The target is phosphoribosyl-AMP cyclohydrolase from Streptococcus sanguinis.

Target sequence: MTEVKLDFQKQGGLIPAIILDHTSKEVLMLAYLNEEAYQLTRTSGQMWYWSRSRQELWHKGATSGHYQTVKKITADCDLDTLLIEVDQLGAACHTGAKSCFFHPIWDEKDGKTD

Starting nanobody, numbered sequentially along the chain: QVQLVESGGGLVQAGGSLRLSCTASGRTFDLKVMAWFRQAPGKERDRVSAILLREGLPWYHDSVKGRFTISRDNAKNTVYLQMNSLKPEDTAVYYCAAAERLRMSTESSYNYWGQGTQVTVSS

The predicted pose of the binder on its target:
């Protein structure tokens, strides 16, 4: 595989990543990586993120046991966003949900009000 | 609260090897990252390598990948930088640094600094 040069500069040293369950393809969460988190993820095979609120690296699952094992990483056309497929142990969301995307707002099939 | 002491610098021919050591003393329990920086004359201080002390996971700047190896001995509160295949452009003062948080990106990430050790690589 060709080594690609990711564009961390565009977003102030960070790249957003969309995290999918490798088997189901369900979108689990969105989070950010700086260059160090990306390298740690690549070398360890487990997801490391940058916490914008805490201003530090965090190893997903280190407290909860809900680790994310990396299966595939794909960059977008501009090399400024990542799509990462993982095997998710347990819940991806701190609430206990498998995915962080569980508050419905509108659905075309359900959004046609009576 | 934490003191860092570097050793192992010196003069070496291009292609040679050196091993730097950095020993931490004091309140070392709270340390999460130790790192090496270097500063060549007239240049800014640059990151070289870092290691997560609990996990043992290393990080390397691209310019040293494959040539330098960072390692730790937690029993001695010591990290090492094995520098192989040295080049004249590796000439710098090398500084050990340590952080109490899982941050390693910039100089401001690090709470404690050593006084530095000179590495000189001659052609």
């Amino acid at each position: 595989m060709t080594e690609v040069k990711l564009d961390f500069q565009k977003q102030g040293g960070l790249i957003p990543a969309i995290i999918l369950d490798h088997t189901s393809k369900e979108v689990l969460m969105l989070a950010y990586l700086n260059e160090e988190a990306y390298q740690l993820t690549r070398t360890s095979g487990q997801m490391w993120y940058w916490s914008r609120s805490r201003q530090e690296l965090w190893h997903k699952g280190a407290t909860s046991g809900h680790y994310q094992t990396v299966k595939k990483i794909t960059a977008d056309c501009d090399l400024d966003t990542l799509l990462i497929e993982v095997d998710q142990l347990g819940a991806a969301c701190h609430t206990g949900a498998k995915s962080c995307f569980f508050h419905p707002i509108w659905d075309e099939k359900d959004g046609k009000t009576d | 609260q934490v003191q860092l002491v570097e050793s192992g610098g010196g003069l070496v021919q291009a292609g040679g090897s050196l091993r730097l050591s950095c020993t931490a003393s004091g309140r070392t329990f709270d340390l999460k990252v130790m790192a090496w920086f270097r500063q060549a004359p007239g240049k800014e201080r640059d990151r070289v390598s870092a290691i997560l002390l609990r996990e043992g996971l290393p990080w390397y700047h691209d310019s040293v990948k494959g040539r330098f190896t960072i390692s730790r001995d937690n029993a001695k509160n010591t990290v090492y930088l094995q520098m192989n295949s040295l080049k004249p452009e590796d000439t710098a003062v090398y500084y050990c640094a340590a952080a109490e948080r899982l941050r390693m990106s910039t100089e401001s990430s690090y709470n404690y600094w050593g006084q530095g050790t000179q590495v000189t690589v001659s052609s």

Every structure and effect described here is a prediction, and none rests on a binding measurement.

## Step 1: positions 55, 59 and 101

With E55→F and W59→T in CDR2 and R101→Q in CDR3, the nanobody is predicted to bind far worse. Originally, E55 rests on target W48 and W59 covers target E36 and Q39, while R101 forms a salt bridge with target E56 and a hydrogen bond to the backbone of target R54. The variant has no reliable pose, but the lost ring and positive charge are plausible costs.

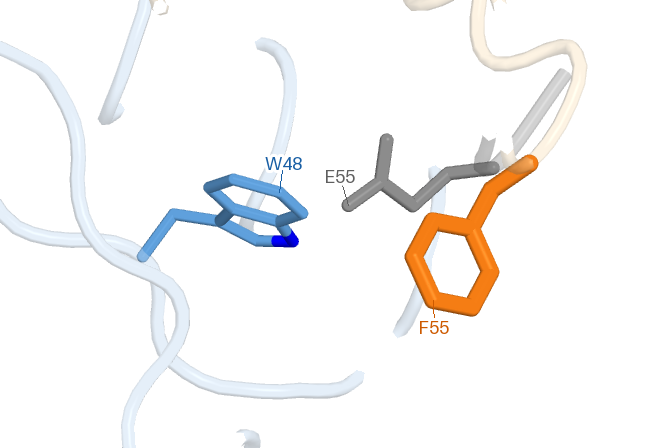
E55→F near target W48, overlaid on the earlier pose, with the old side chain gray, the new one orange and target residues blue. These views use one predicted model apiece and draw its polar contacts as dashes; only those that persist from model to model count as bonds in the text.

## Step 2: positions 55, 101 and 103

Combining E55→Y, R101→N and, also in CDR3, R103→Y makes predicted binding far worse. R103 ordinarily lies against target W50, Q55 and E56. The new contacts are uncertain, although neither replacement for arginine can offer a countercharge to target E56.

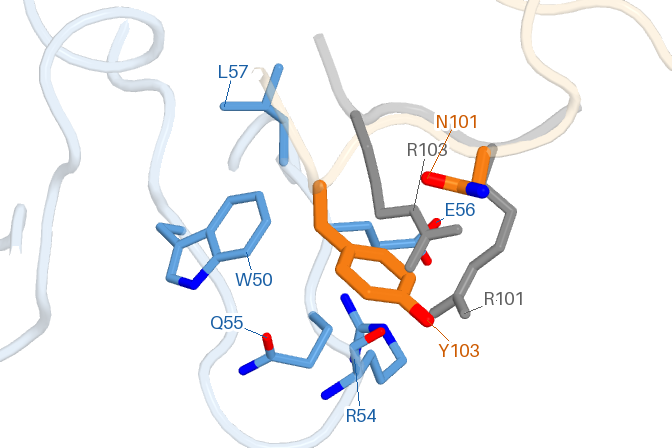
R103→Y and R101→N on the earlier pose, near target W50, R54 and E56.

## Step 3: positions 102, 103 and 104

The CDR3 variant L102→F, R103→Y and M104→Y is predicted to bind far worse. L102 touches target L57 and shares a backbone hydrogen bond with it, and M104 contacts target E36 and L57. No dependable pose emerges; three consecutive rings may crowd this close approach to a target strand.

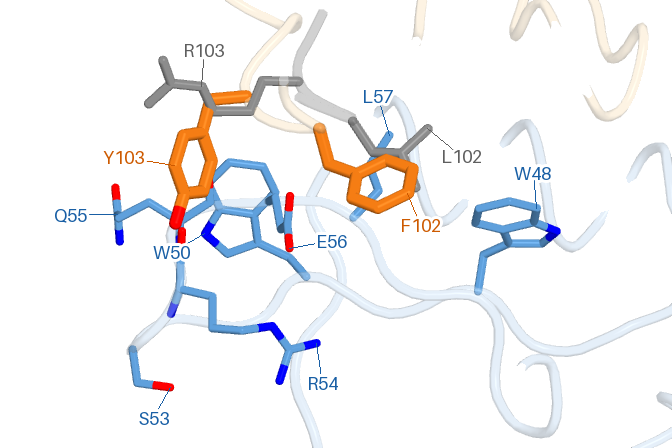
R103→Y and L102→F on the earlier pose, near target W48, W50 and L57.

## Step 4: positions 108 and 111

S108→A and N111→D, further along CDR3, yield a design predicted to bind worse. Neither original residue touches the target consistently, and the variant's placement is uncertain, so contacts do not explain the decline.

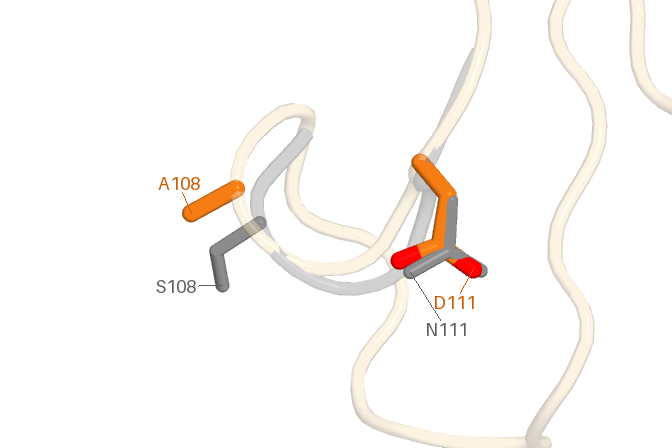
S108→A and N111→D on the earlier pose, with no target residue close enough to draw.

## Step 5: positions 52 and 105

After L52→P in CDR2 and S105→N in CDR3, predicted binding is far worse. L52 normally sits against target L40 and W48, and S105 hydrogen-bonds to target N34 and E36. The pose becomes unreliable, perhaps because proline constrains the backbone or asparagine places its polar atoms differently from serine.

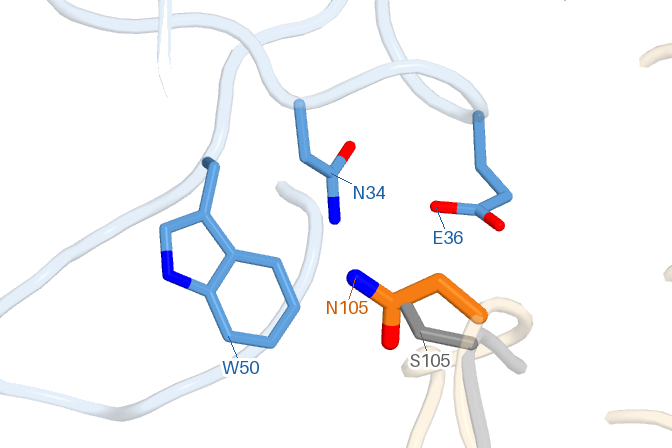
S105→N on the earlier pose, near target N34, E36 and W50.

## Step 6: positions 55 and 102

The pair E55→D and L102→I is predicted to bind far worse. Both preserve chemical character, yet the complex cannot be modelled with confidence. Aspartate has less reach toward target W48, and isoleucine branches close to the backbone that pairs with target L57, so shape may matter at either site.

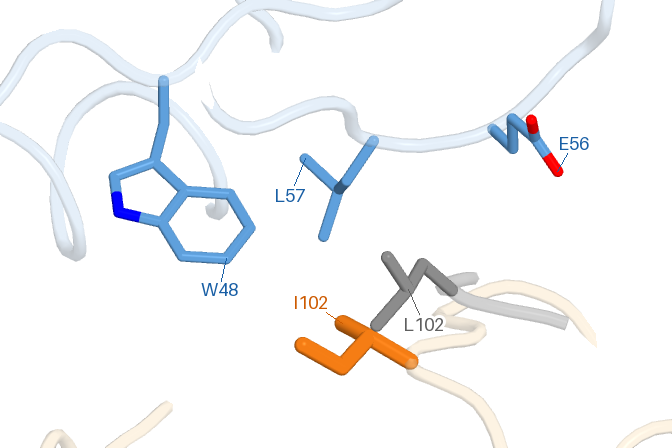
L102→I beside target W48, E56 and L57.

## Step 7: positions 57, 59 and 102

Introducing L57→F and W59→L in CDR2 with L102→V gives far worse predicted binding. The binder's L57 nestles against target L40, S44 and W48. All three replacements are hydrophobic, but no clear pose results, suggesting that nonpolar character alone is insufficient.

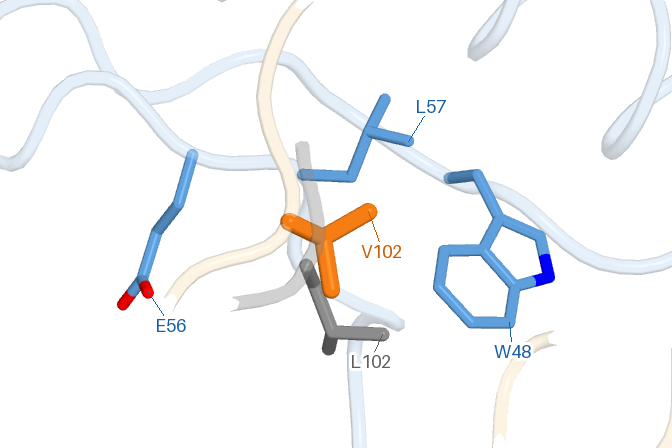
L102→V beside target W48, E56 and L57.

## Step 8: positions 102, 104 and 105

A design carrying L102→I, M104→R and S105→D is predicted to bind far worse, and its orientation is unresolved. In the original pose, aspartate would face the like charge of target E36, to which serine hydrogen-bonds. Arginine would replace a nonpolar contact with target L57.

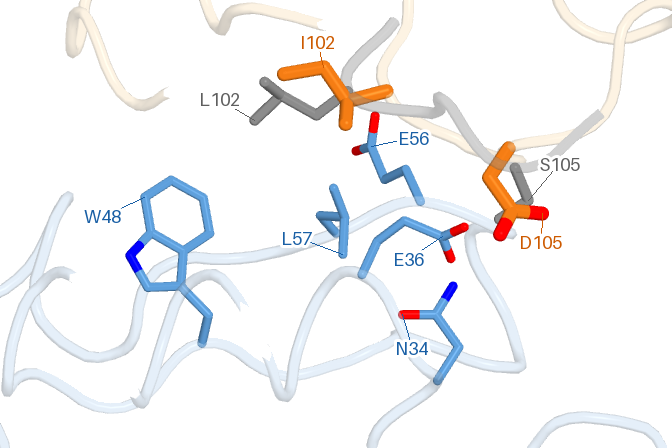
L102→I and S105→D on the earlier pose, near target N34, E36 and L57.

## Step 9: positions 52 and 101

L52→D together with R101→L leaves predicted binding far worse, with no trustworthy pose. Aspartate would put a charge against the hydrophobic target residues L40 and W48, while leucine cannot make arginine's polar contacts with target R54 and E56. Either mismatch could contribute.

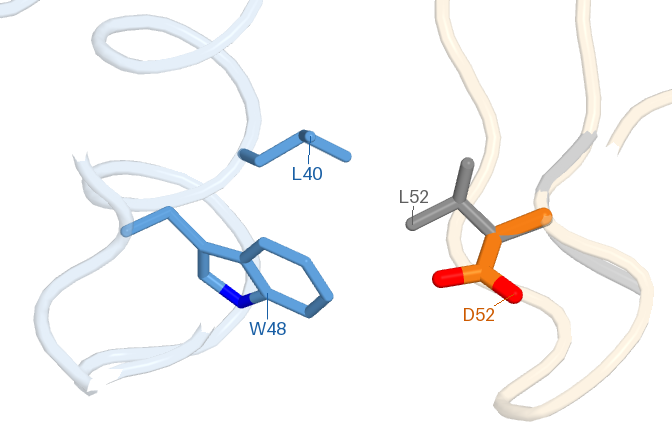
L52→D on the earlier pose, near target L40 and W48.

## Step 10: positions 29, 102 and 103

With F29→S in CDR1, L102→K and R103→N, the nanobody is predicted to bind far better. It becomes the best design so far, and all three substitutions carry forward.

Position 29 has no persistent target contact before or after. K102 keeps the backbone hydrogen bond to target L57 but, in this model, not leucine's packing. N103 still touches target W50 while giving up Q55 and E56, and the binder's R101 loses its salt bridge. These losses do not explain the gain. Lysine may suit the vicinity of the acidic target E56, or the loops may settle more favorably, but no substitution can be credited alone.

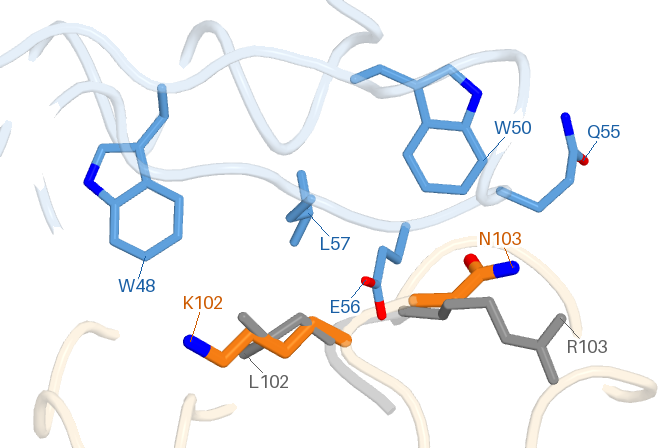
L102→K and R103→N near target W50, Q55, E56 and L57.

## Step 11: positions 57, 102 and 104

L57→K, K102→E and M104→H produce a design predicted to bind far worse than the best design so far. Its pose is uncertain. Lysine would bring a charge to the patch around target L40 and W48, glutamate could repel target E56, and histidine lacks methionine's flexibility for fitting against target E36 and L57.

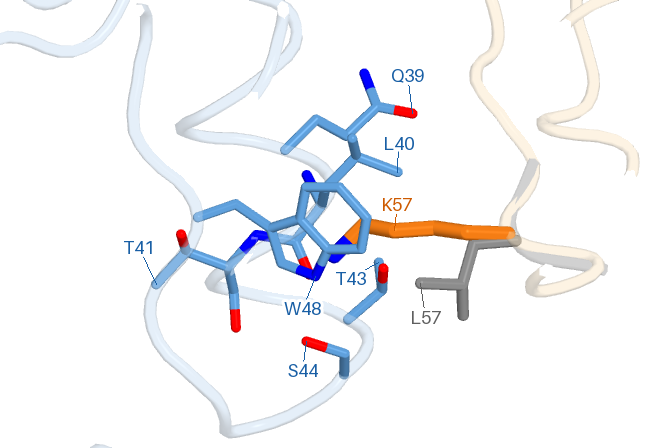
L57→K on the earlier pose, near target L40, S44 and W48.

## Step 12: positions 59, 103 and 105

Predicted binding is far worse with W59→G, N103→Y and S105→T, and no convincing pose is found. Glycine removes the ring covering target E36 and Q39. Tyrosine adds bulk beside target W50, and threonine's extra methyl group may disturb the hydrogen bonds to target N34 and E36.

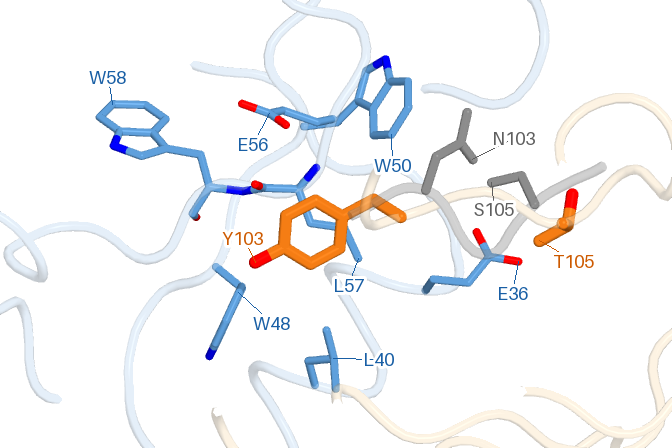
N103→Y and S105→T on the earlier pose, near target E36, W50 and L57.

## Step 13: positions 33 and 106

The pair V33→I in CDR1 and T106→N in CDR3 is predicted to bind better, and both are retained in the best design so far. Neither position contacts the target steadily, before or after, so any benefit is presumably indirect, perhaps through support of the binding loops. Models of this design again show R101 bridging to target E56 and position 102 packing against target L57.

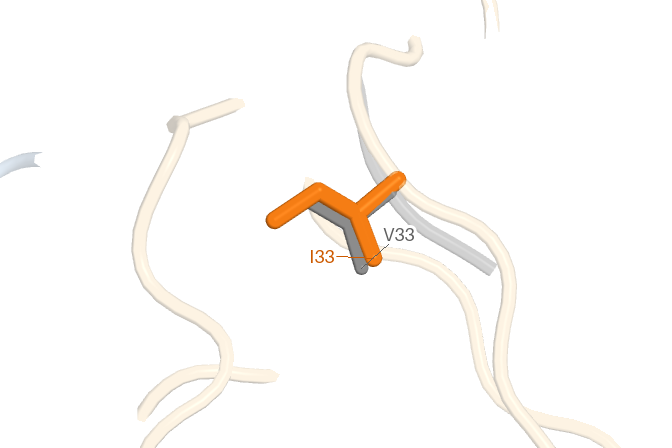
V33→I, with no target residue close enough to draw.

## Step 14: positions 57 and 101

L57→M with R101→H is predicted to bind far worse. Methionine keeps the contacts with target L40 and S44 but loses W48. Histidine, shorter than arginine and usually neutral, makes no lasting target contact, so the links to target R54 and E56 disappear. Losses in both loops probably contribute.

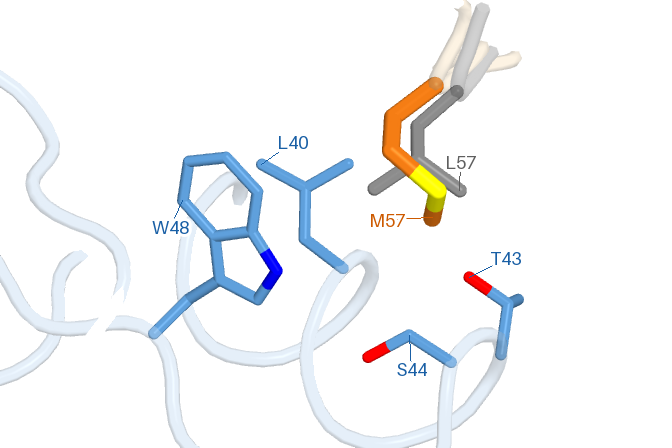
L57→M near target L40, T43, S44 and W48.

## Step 15: positions 101 and 102

When R101→Q accompanies K102→S, predicted binding is far worse and the pose is poorly defined. Both positive charges near target E56 are removed. Serine could in principle keep the backbone hydrogen bond to target L57, but offers little side chain to lie against it.

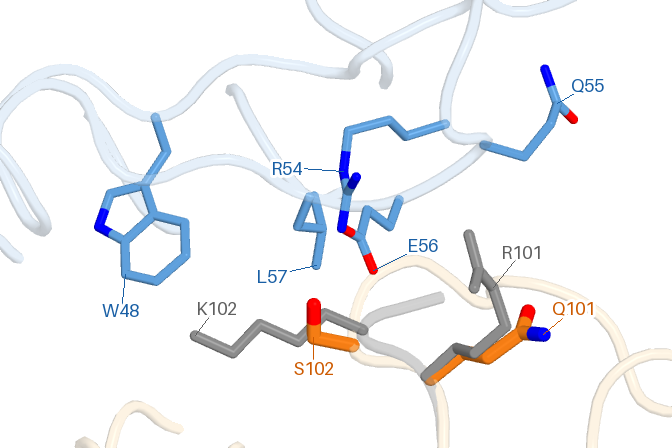
K102→S and R101→Q on the earlier pose, near target R54, E56 and L57.

## Step 16: positions 58, 101 and 105

The variant with P58→Y in CDR2, R101→S and S105→N is predicted to bind far worse. P58 only grazes target Q39 and L40, though its rigidity may help position its neighbors. With no reliable pose, that possibility cannot be separated from the changes to the polar contacts of R101 and S105.

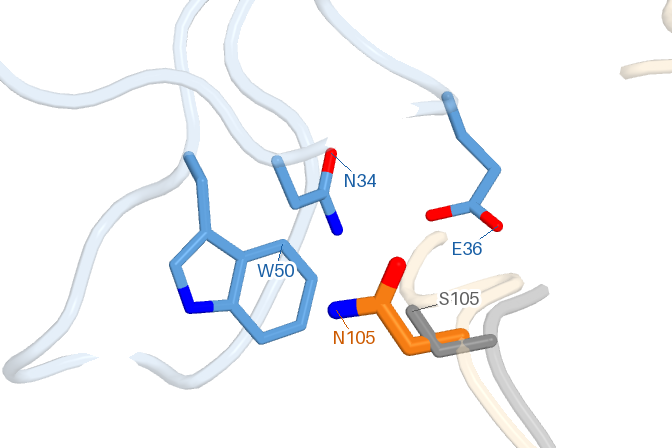
S105→N on the earlier pose, near target N34, E36 and W50.

## Step 17: positions 55 and 57

Making E55→L and L57→T results in far worse predicted binding. Both original residues lean on target W48, and the variant has no well-supported placement. Threonine may be too short and polar to replace leucine, and a more hydrophobic position 55 does not appear to compensate.

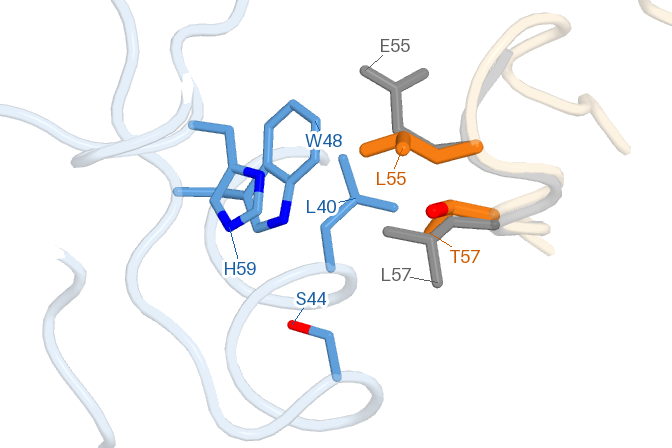
L57→T and E55→L on the earlier pose, near target L40, S44 and W48.

## Step 18: positions 52, 58 and 103

Together, L52→R, P58→A and N103→D are predicted to bind far worse, leaving the pose undetermined. Arginine would place a large charged group against target L40 and W48, and alanine may loosen CDR2. Aspartate resembles asparagine in shape but adds a negative charge beside target W50, not far from E56.

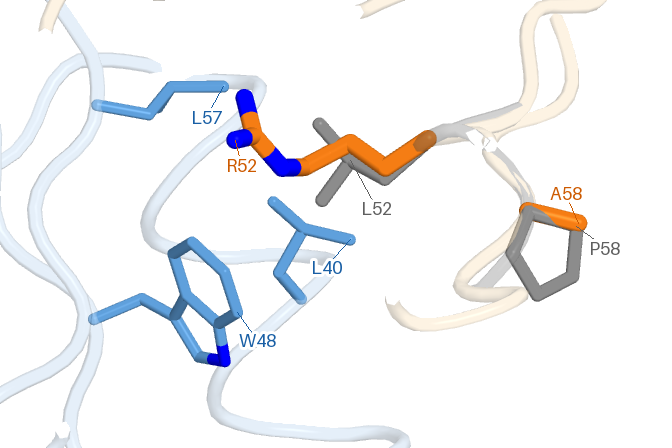
L52→R and P58→A on the earlier pose, near target L40, W48 and L57.

## What the predictions favor

The best design overall comes from step 13 and carries F29→S, V33→I, L102→K, R103→N and T106→N. It has a confidently modelled interface and is predicted to bind far better than the starting nanobody.

Final sequence: QVQLVESGGGLVQAGGSLRLSCTASGRTSDLKIMAWFRQAPGKERDRVSAILLREGLPWYHDSVKGRFTISRDNAKNTVYLQMNSLKPEDTAVYYCAAAERKNMSNESSYNYWGQGTQVTVSS

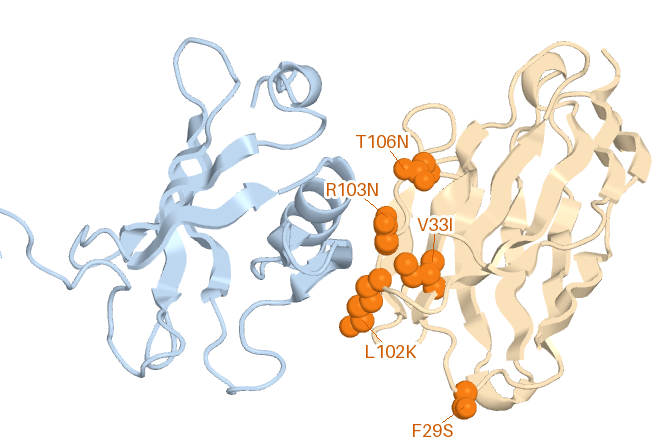
The final complex, with the target pale blue, the binder pale orange and side chains that differ from the start as orange spheres.

Because every step changes several residues, preferences at single positions remain inferences. In CDR2, the predictions favor leucines at 52 and 57 against target L40 and W48, glutamate at 55 resting on W48, and a broad tryptophan ring at 59 over the helical residues E36 and Q39. The framework adds a salt bridge from R47 to target E36 and a backbone hydrogen bond from Y60 to target Q39. The binder's D62 lies near the like-charged target E35, a possible liability that is untested.

In CDR3, they favor a long, positive arginine at 101 for target R54 and E56, and lysine at 102, with its backbone paired to target L57, alongside a compact, neutral asparagine at 103 against target W50. Flexible methionine suits 104, against target E36 and L57, and a small serine at 105 supplies hydrogen bonds to target N34 and E36.

The predictions argue against charges at binder positions 52 and 57, aromatic bulk at 102 to 104, acidic residues at 102, 103 and 105, and replacement of W59 or R101. Even conservative substitutions at the interface fare poorly in the combinations tried, so the favored binder preserves the shapes of these side chains as well as their chemistry.